A phenylalanine on one of the target's helices, with a histidine a turn away, marks one end of this binding site. From there the surface runs across the edge of a beta sheet to a second helix, lined with methionine, tyrosine and arginine. The target is the rhodanese domain of tyrosine-protein phosphatase 2 from Schizosaccharomyces pombe, and the binder is a 74-residue miniprotein.

Target sequence: TESVSWIIDLRLHSKYAVSHIKNAINVSLPTALLRRPSFDIGKVFACIKCNVKVSLDEINAIFLYDSSMAGMNRIYDLVQKFRRGGYSKKIYLLSNGFEAFASSHPDAIV

Starting binder: MSKSKKLTVEELIRLAIESGNNIAVILEASSDKEIRKQFKLLKKMMKKKNKKLKKGKAYYYDPKKDKLVPAKLN

A model of the two together, with the target as the first chain:
């Protein structure tokens, strides 16, 4: 199969369910959990409710987005969990958030 | 209807930087301190009034310059 890349939507599930970037996985975690050092990337994986049987070693790229970049702390906390969990490859951010992207590129939204 | 293409991360990055309003930033493998610096610099970049965003470019952390620098994706 093709190489694995993840597009991760950090928004609330209710917003993800209305629309999201094609192929995005919703990882809607409370800020308090993202801030906890003991809540590691393994626990983040356990919270992902898709049938994905992929190890971190198999992920070639990760793309992250939230509603806006005003909440960069949530993105930062998740990036830290990926890095501390051993993911060393490139991580990309949608710096202006979902709404600006969706307005510019409706073809990429479902 | 014909087969739809999957949206790859590479294609998504190109779309995000195309207008300059949807800047993609790439975080390289870095120490905790370097990641903290990257996010501090990114927050500064996003807060600047009248910041001119360079269309068609991604923003990367350059450890030699200790700055986020624009680079073109080709």
């Amino acid at each position: 199969t093709e190489s694995v890349s993840w597009i991760i939507d950090l928004r609330l599930h209710s917003k993800y369910a209305v629309s999201h970037i094609k192929n995005a996985i919703n990882v809607s975690l409370p800020t308090a959990l993202l801030r906890r050092p003991s809540f590691d990337i393994g626990k983040v994986f356990a919270c992902i409710k898709c049938n994905v049987k992929v190890s971190l070693d198999e992920i070639n790229a990760i793309f992250l987005y939230d509603s806006s970049m005003a909440g960069m702390n949530r993105i930062y906390d998740l990036v830290q969990k990926f890095r501390r969990g051993g993911y060393s490859k490139k991580i990309y951010l949608l710096s202006n958030g979902f709404e600006a992207f969706a307005s510019s590129h409706p073809d990429a939204i479902v | 209807m014909s087969k739809s293409k999957k949206l790859t991360v590479e294609e998504l990055i190109r779309l995000a930087i195309e207008s300059g309003n949807n800047i993609a930033v790439i975080l390289e493998a870095s120490s905790d301190k370097e990641i903290r610096k990257q996010f501090k610099l990114l927050k500064k970049m996003m807060k600047k009034k009248n910041k001119k965003l360079k269309k068609g470019k991604a923003y990367y952390y350059d450890p030699k310059k200790d700055k986020l620098v624009p680079a073109k994706l080709n």

Every structure and change in binding described here is a computational prediction, not a laboratory observation. Replacements are always in the binder, and each mutant is built on and compared with the running best, initially the starting design.

## Ser19Val, Arg36Gln, Met46Ile

Loop residue Ser19 grazes the target's Ser104. On the binder's second helix, Arg36 brushes target Tyr76, and Met46 rests against target Met69 and Ser95.

Predicted affinity decreases sharply. Val19 meets the target's Ser104 and His105, Gln36 leans on its Tyr76, and Ile46 keeps methionine's partners. The contacts do not explain the loss.

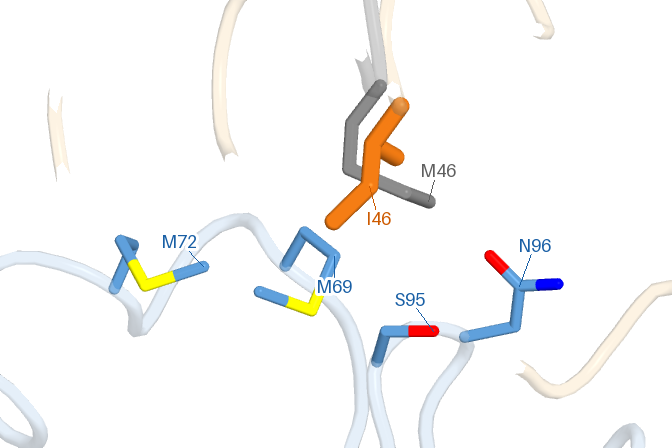
Met46Ile near target Met69, Met72, Ser95 and Asn96, with the old side chain gray, the new one orange and target residues blue. Each close-up shows one of several predicted models, with close polar atoms joined by dashes; a bond that most other predictions lack is treated as absent in the text.

## Leu15Ile, Ile26Ala

Leu15, on the first helix, touches the target's Phe101 and His105, and makes a backbone hydrogen bond to that histidine. Ile26, on the binder's strand, lies against target Tyr92.

Predicted affinity decreases. Ile15 keeps the packing but loses the bond, while Ala26 leaves Tyr92 and only skims target Ile91. Either loss could matter.

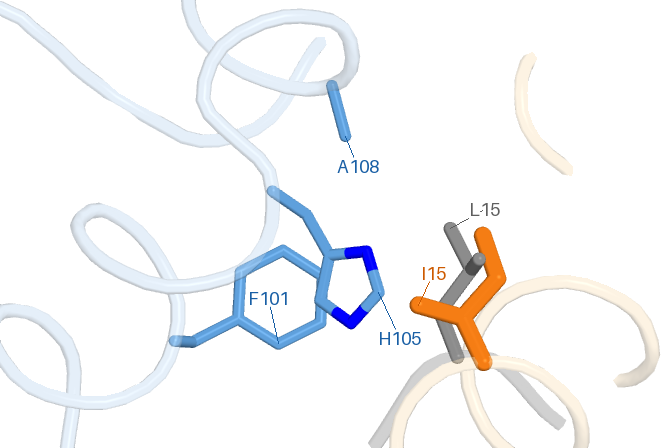
Leu15Ile beside target Phe101, His105 and Ala108.

## Ile23Gln, Ile35Leu

Ile23, in a loop, bonds through its backbone to target Ser95. Ile35, on the second helix, contacts target Tyr76 and Arg83.

Predicted affinity is essentially unchanged, and the running best stands. Gln23 keeps the backbone bonds and adds a hydrogen bond to Ser95. Leu35 keeps the target's Tyr76 and trades its Arg83 for Val79 and Gln80, while binder Phe39 loses Val79. These positions may be tolerant, or their effects may cancel.

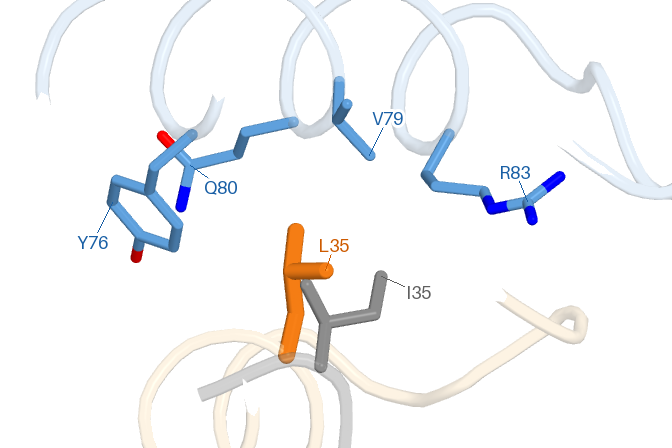
Ile35Leu among target Tyr76, Val79, Gln80 and Arg83.

## Leu12Val, Ala16Asp

On the first helix, Leu12 sits in a hydrophobic pocket formed by the target's Ile7, Ile21, Phe63 and Phe101. Ala16 touches the same Phe101.

This mutant's predicted affinity decreases. Val12 reaches only target Phe101 and His105. Asp16 touches both and hydrogen bonds to the histidine, which probably cannot offset an underfilled pocket and a charge beside an aromatic ring.

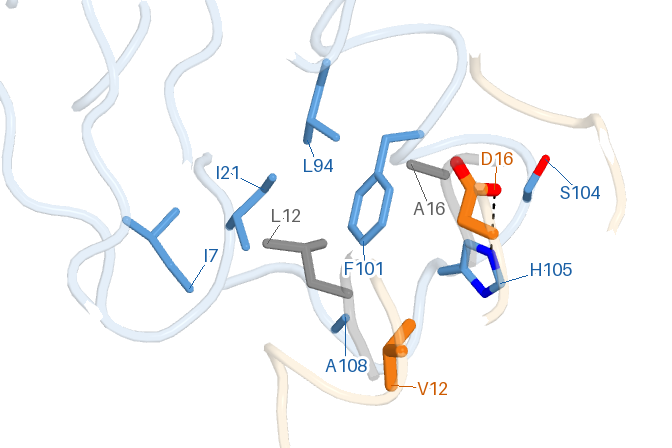
Leu12Val and Ala16Asp with target Ile7, Ile21, Leu94, Phe101, Ser104, His105 and Ala108.

## Leu12Arg, Leu15Asn, Phe39Trp

Leu12 fills its pocket, and Leu15 covers target Phe101 and His105. Phe39, on the second helix, nestles among the target's Met72, Ile75, Tyr76, Val79 and Leu93.

The decrease in predicted affinity is large, and the binder has no reliable placement. Polar groups in one greasy patch and a larger ring in the other could each be responsible.

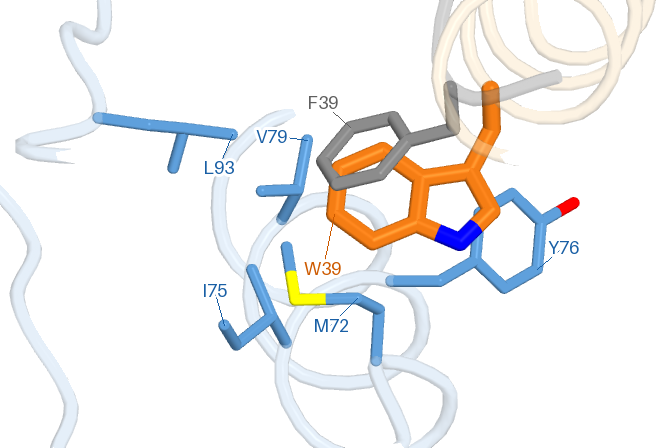
Phe39Trp with target Met72, Ile75, Tyr76, Val79 and Leu93.

## Ala16Asp, Glu28Arg, Phe39Tyr

Ala16 touches target Phe101, loop residue Glu28 lies against target Lys90, and Phe39 occupies its hydrophobic hollow.

Predicted affinity decreases steeply, leaving the binding position uncertain. Ala16Asp appeared earlier without such a collapse, so suspicion leans toward the others: arginine brings positive charge toward a lysine, and tyrosine adds a hydroxyl that may be hard to bury.

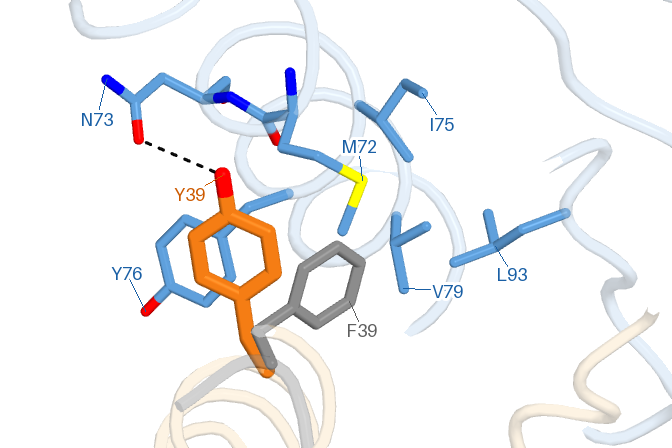
Phe39Tyr with target Met72, Asn73, Ile75, Tyr76, Val79 and Leu93.

## Ile13Glu, Ser19Val

Ile13, on the first helix, contacts the target's Phe63 and Tyr92. Ser19 lies just within reach of target Ser104.

Here predicted affinity decreases. Glu13 retains only Tyr92, Val19 leans on target His105, and binder Leu15 loses its bond to that histidine. A carboxylate may suit the aromatic surface poorly, though valine could also be disturbing the histidine.

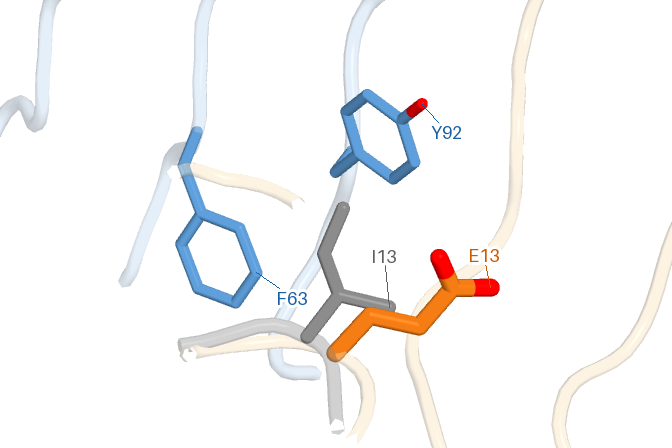
Ile13Glu next to target Phe63 and Tyr92.

## Leu15Glu, Glu28Arg, Phe39Trp

The original residues meet the target at separate places: Leu15 at Phe101 and His105, Glu28 at Lys90, and Phe39 in the hollow around Ile75.

A large decrease in predicted affinity follows, with no dependable bound arrangement. Every mutant altering Phe39 has ended this way, suggesting a tight fit there, although none changes it alone.

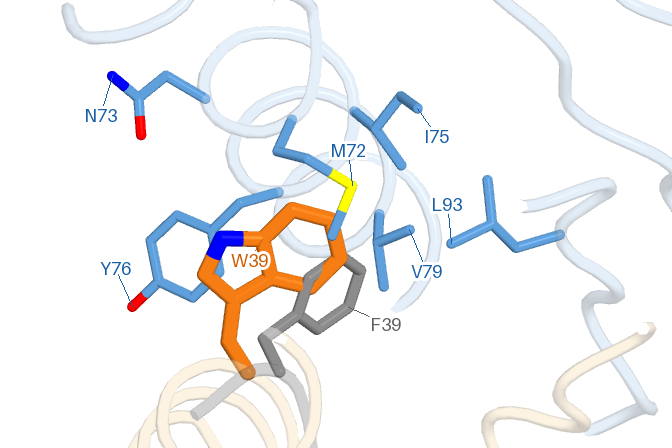
Phe39Trp surrounded by target Met72, Asn73, Ile75, Tyr76, Val79 and Leu93.

## Lys6Phe, Val25Asp

Lys6, near the binder's N-terminus, brushes target Asn23. Val25 pairs backbone to backbone with target Leu93, joining the binder's strand to the target's sheet.

Predicted affinity decreases greatly, and the complex cannot be placed with confidence. Valine favors strands and aspartate does not, so disrupted pairing is the likelier explanation.

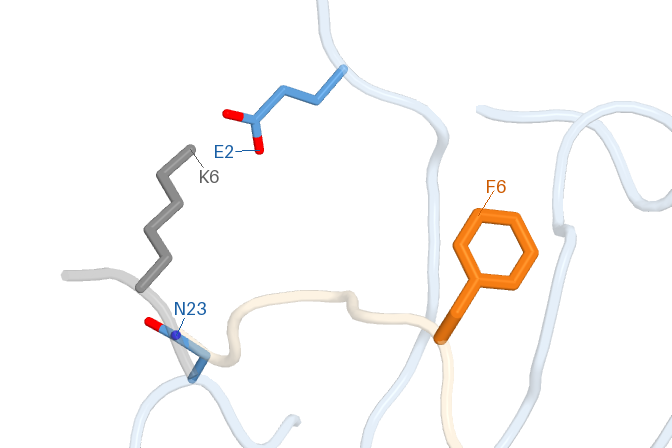
Lys6Phe near target Glu2 and Asn23, with the mutant laid onto the earlier design's pose.

## Leu7Phe, Ala24Glu, Glu28Arg

Loop residue Leu7 touches target Lys22. Ala24, on the strand, skims target Leu93 and Ser95, and Glu28 adjoins target Lys90.

Predicted affinity decreases. Phe7 adds the target's Asp107 and Ala108, and Glu24 remains peripheral. Arg28 leaves Lys90 and only grazes target Arg83, so charge repulsion is one possible cost. The complex still forms in the prediction, so Glu28Arg alone is unlikely to explain the earlier collapses.

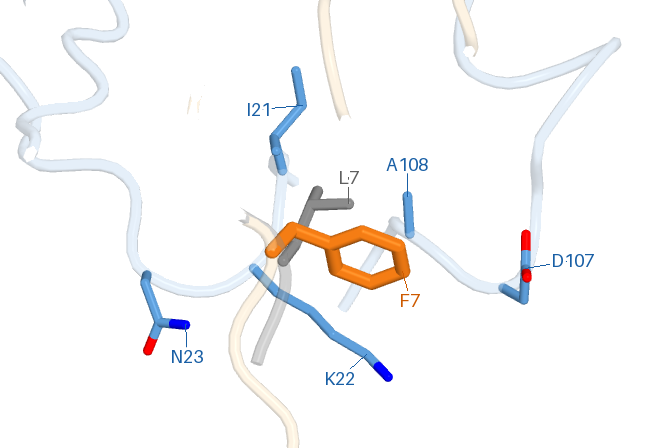
Leu7Phe with target Ile21, Lys22, Asn23, Asp107 and Ala108.

## Leu12Arg, Lys43Leu

Leu12 occupies the pocket beside target Phe101. Lys43, on the second helix, lies along target Met72 and hydrogen bonds to target Asn73.

The result is a steep decrease in predicted affinity, without a trustworthy pose. Arginine's charge probably fits the nonpolar pocket badly, and leucine cannot supply lysine's side-chain hydrogen bond.

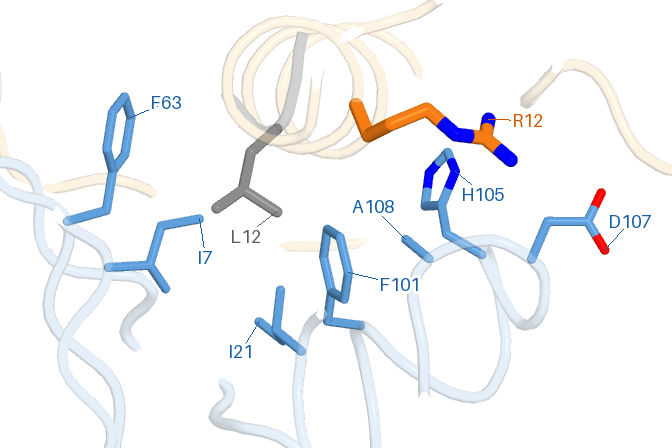
Leu12Arg with target Ile7, Ile21, Phe63, Phe101, His105, Asp107 and Ala108.

## Ala16Met, Ile26Leu, Lys43Tyr

Ala16 contacts the target's Phe101, Ile26 its Tyr92, and Lys43 its Met72 and Asn73.

Predicted affinity decreases with this combination. Met16 extends to target Phe63 and Leu94, but Leu26 shifts from Tyr92 to target Ile91, and Tyr43 keeps Met72 while losing the Asn73 bond. Those losses may outweigh the extra packing, or methionine may crowd the site.

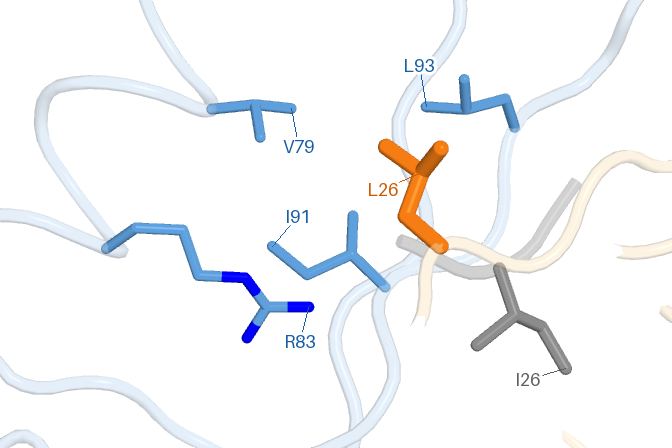
Ile26Leu near target Val79, Arg83, Ile91 and Leu93, with the old binder laid onto the new pose.

## Glu10Lys, Asn21Thr

Glu10, on the first helix, has no lasting contact with the target. Asn21, in the loop before the strand, makes a backbone hydrogen bond to target Asn96.

Predicted affinity increases, and both replacements enter the running best. Lys10 also stays clear of the target, while Thr21 rests against target Asn96 and Ala100. Binder Asn22 gains a backbone bond to Asn96, and binder Ile23 now reaches target Phe63 and Leu94. Threonine may seat the loop better, though an indirect effect of the lysine cannot be excluded.

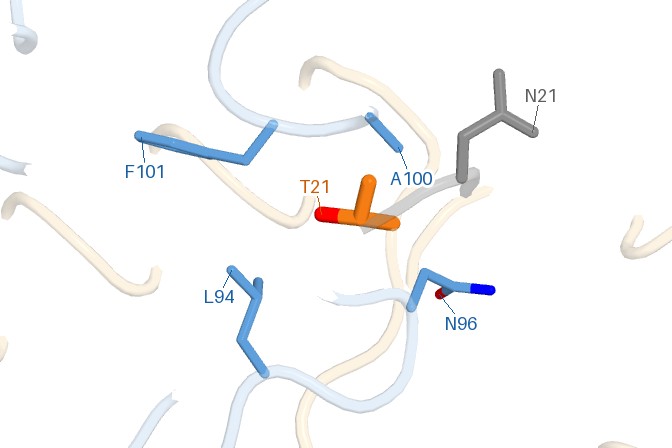
Asn21Thr with target Leu94, Asn96, Ala100 and Phe101.

## Ser19Lys, Asn50Phe

Ser19 now lightly touches the target's Phe101, Ser104 and His105. Loop residue Asn50 has no consistent partner on the target.

Predicted affinity decreases substantially. Lys19 presses against Ser104 and His105, and Phe50 finds no partner. Binder Thr21 loses target Ala100, and binder Ile26 loses target Val79. As with valine, a larger residue at 19 may unsettle the loop, but neither substitution appears alone.

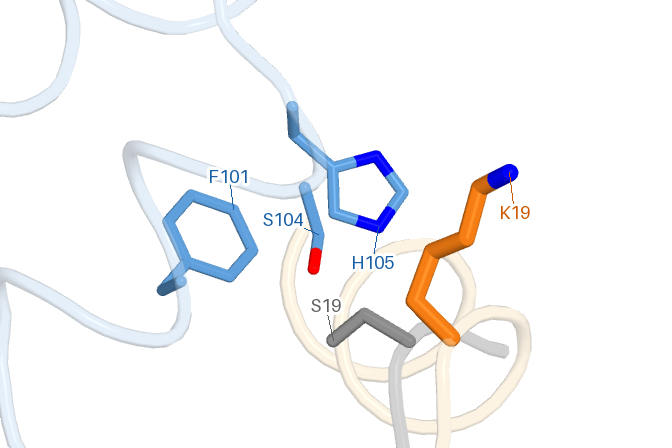
Ser19Lys beside target Phe101, Ser104 and His105.

## Ile13Ala, Glu18Ser, Ala24Val

Ile13 contacts target Phe63 and Tyr92, and Glu18, on the same helix, grazes target His105. Ala24 now touches target Leu93 and pairs with its backbone.

Predicted affinity increases, and the running best takes all three replacements. Ala13 keeps only Tyr92, Ser18 still grazes His105, and Val24 merely skims target Tyr92, Leu93 and Leu94. Binder Ser19 gains a hydrogen bond to His105, and the N-terminal contacts rearrange.

Direct packing does not account for the gain. Alanine may let the helix settle, or valine may stabilize the strand. Since alanine also gives up Phe63, that loss alone seems unlikely to explain the Ile13Glu mutant.

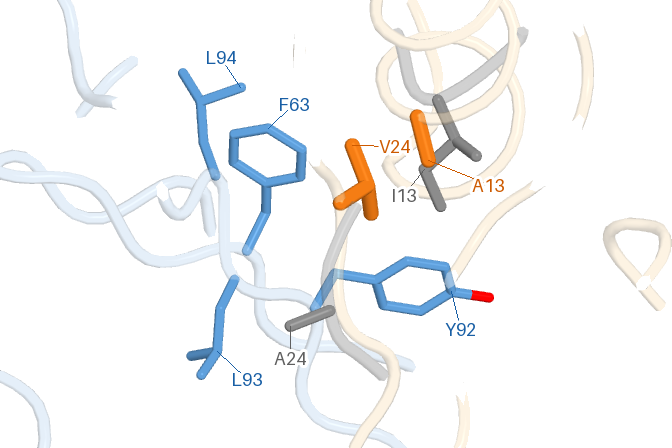
Ala24Val and Ile13Ala with target Phe63, Tyr92, Leu93 and Leu94, the old binder laid onto the new pose.

## Lys6Leu, Ala13Leu, Leu42Phe

Lys6 now rests on target Asn23, and Ala13 on target Tyr92. Leu42, on the second helix, touches target Met72 and Ser95.

There is a large decrease in predicted affinity. Leu6 scarcely reaches Asn23, Leu13 regains target Phe63, and Phe42 swaps its partners for target Leu93. Binder Asn22 loses its bond to the backbone of target Phe101. Added bulk at 13 or 42 may displace the loop.

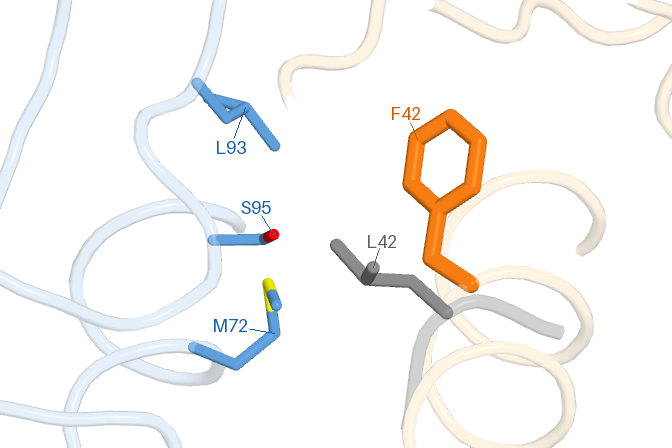
Leu42Phe with target Met72, Leu93 and Ser95.

## Ser2Tyr, Leu12Trp, Ile26Val

Ser2, at the N-terminus, makes no stable target contact. Leu12 fills its usual pocket, and Ile26 touches target Lys90 and Tyr92.

Predicted affinity decreases sharply. Tyr2 stays unengaged and Val26 keeps its partners. Trp12 loses target Phe63 and spreads toward target Lys22 and Ala108, suggesting a ring too large to sit deep in the pocket.

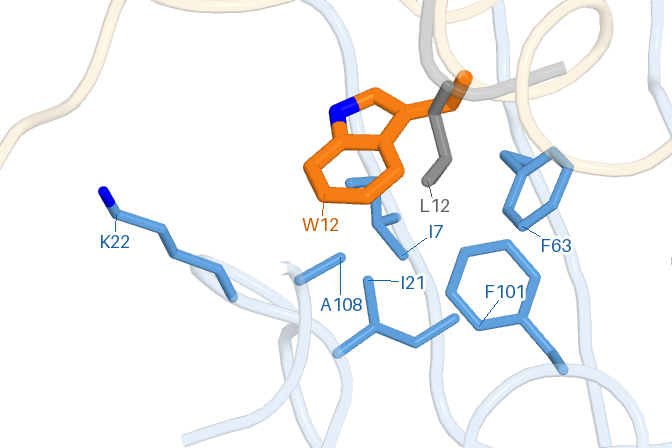
Leu12Trp with target Ile7, Ile21, Lys22, Phe63, Phe101 and Ala108.

## What this target wants

The overall best design carries Glu10Lys, Ile13Ala, Glu18Ser, Asn21Thr and Ala24Val. Its interface is confidently modelled, and its predicted affinity is far higher than the starting design's.

Final binder: MSKSKKLTVKELARLAISSGTNIVVILEASSDKEIRKQFKLLKKMMKKKNKKLKKGKAYYYDPKKDKLVPAKLN

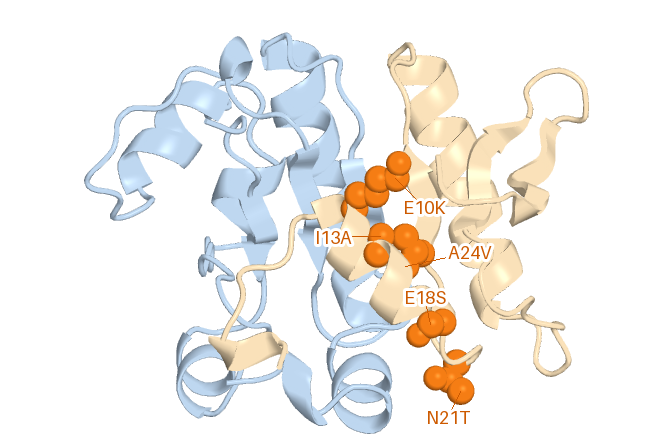
The whole final complex, with the target pale blue, the binder pale orange and side chains that differ from the start as orange spheres.

The predictions favor two hydrophobic anchors flanking a paired strand. Binder position 12 suits leucine, in the pocket of target Ile7, Ile21, Phe63 and Phe101. Position 39 suits phenylalanine, among target Met72, Ile75, Tyr76, Val79 and Leu93. Between them, the backbones of binder Ile23, Val25 and Leu27 bond to target Ser95, Leu93 and Ile91, with binder Ile26 covering target Tyr92.

Around this core, the favored binder has alanine at 13 and 16, leucine at 15 and 42, and small polar residues at 19 and 21, near target His105 and Asn96. It keeps the hydrogen bond from its Lys43 to target Asn73 and the untested salt bridge from its Asp32 to target Arg84.

Because replacements always come in groups, these preferences are inferences. The predictions argue against resizing either anchor, placing charge on the hydrophobic patches or in the paired strand, putting arginine at 28, and adding bulk simply to gain contacts.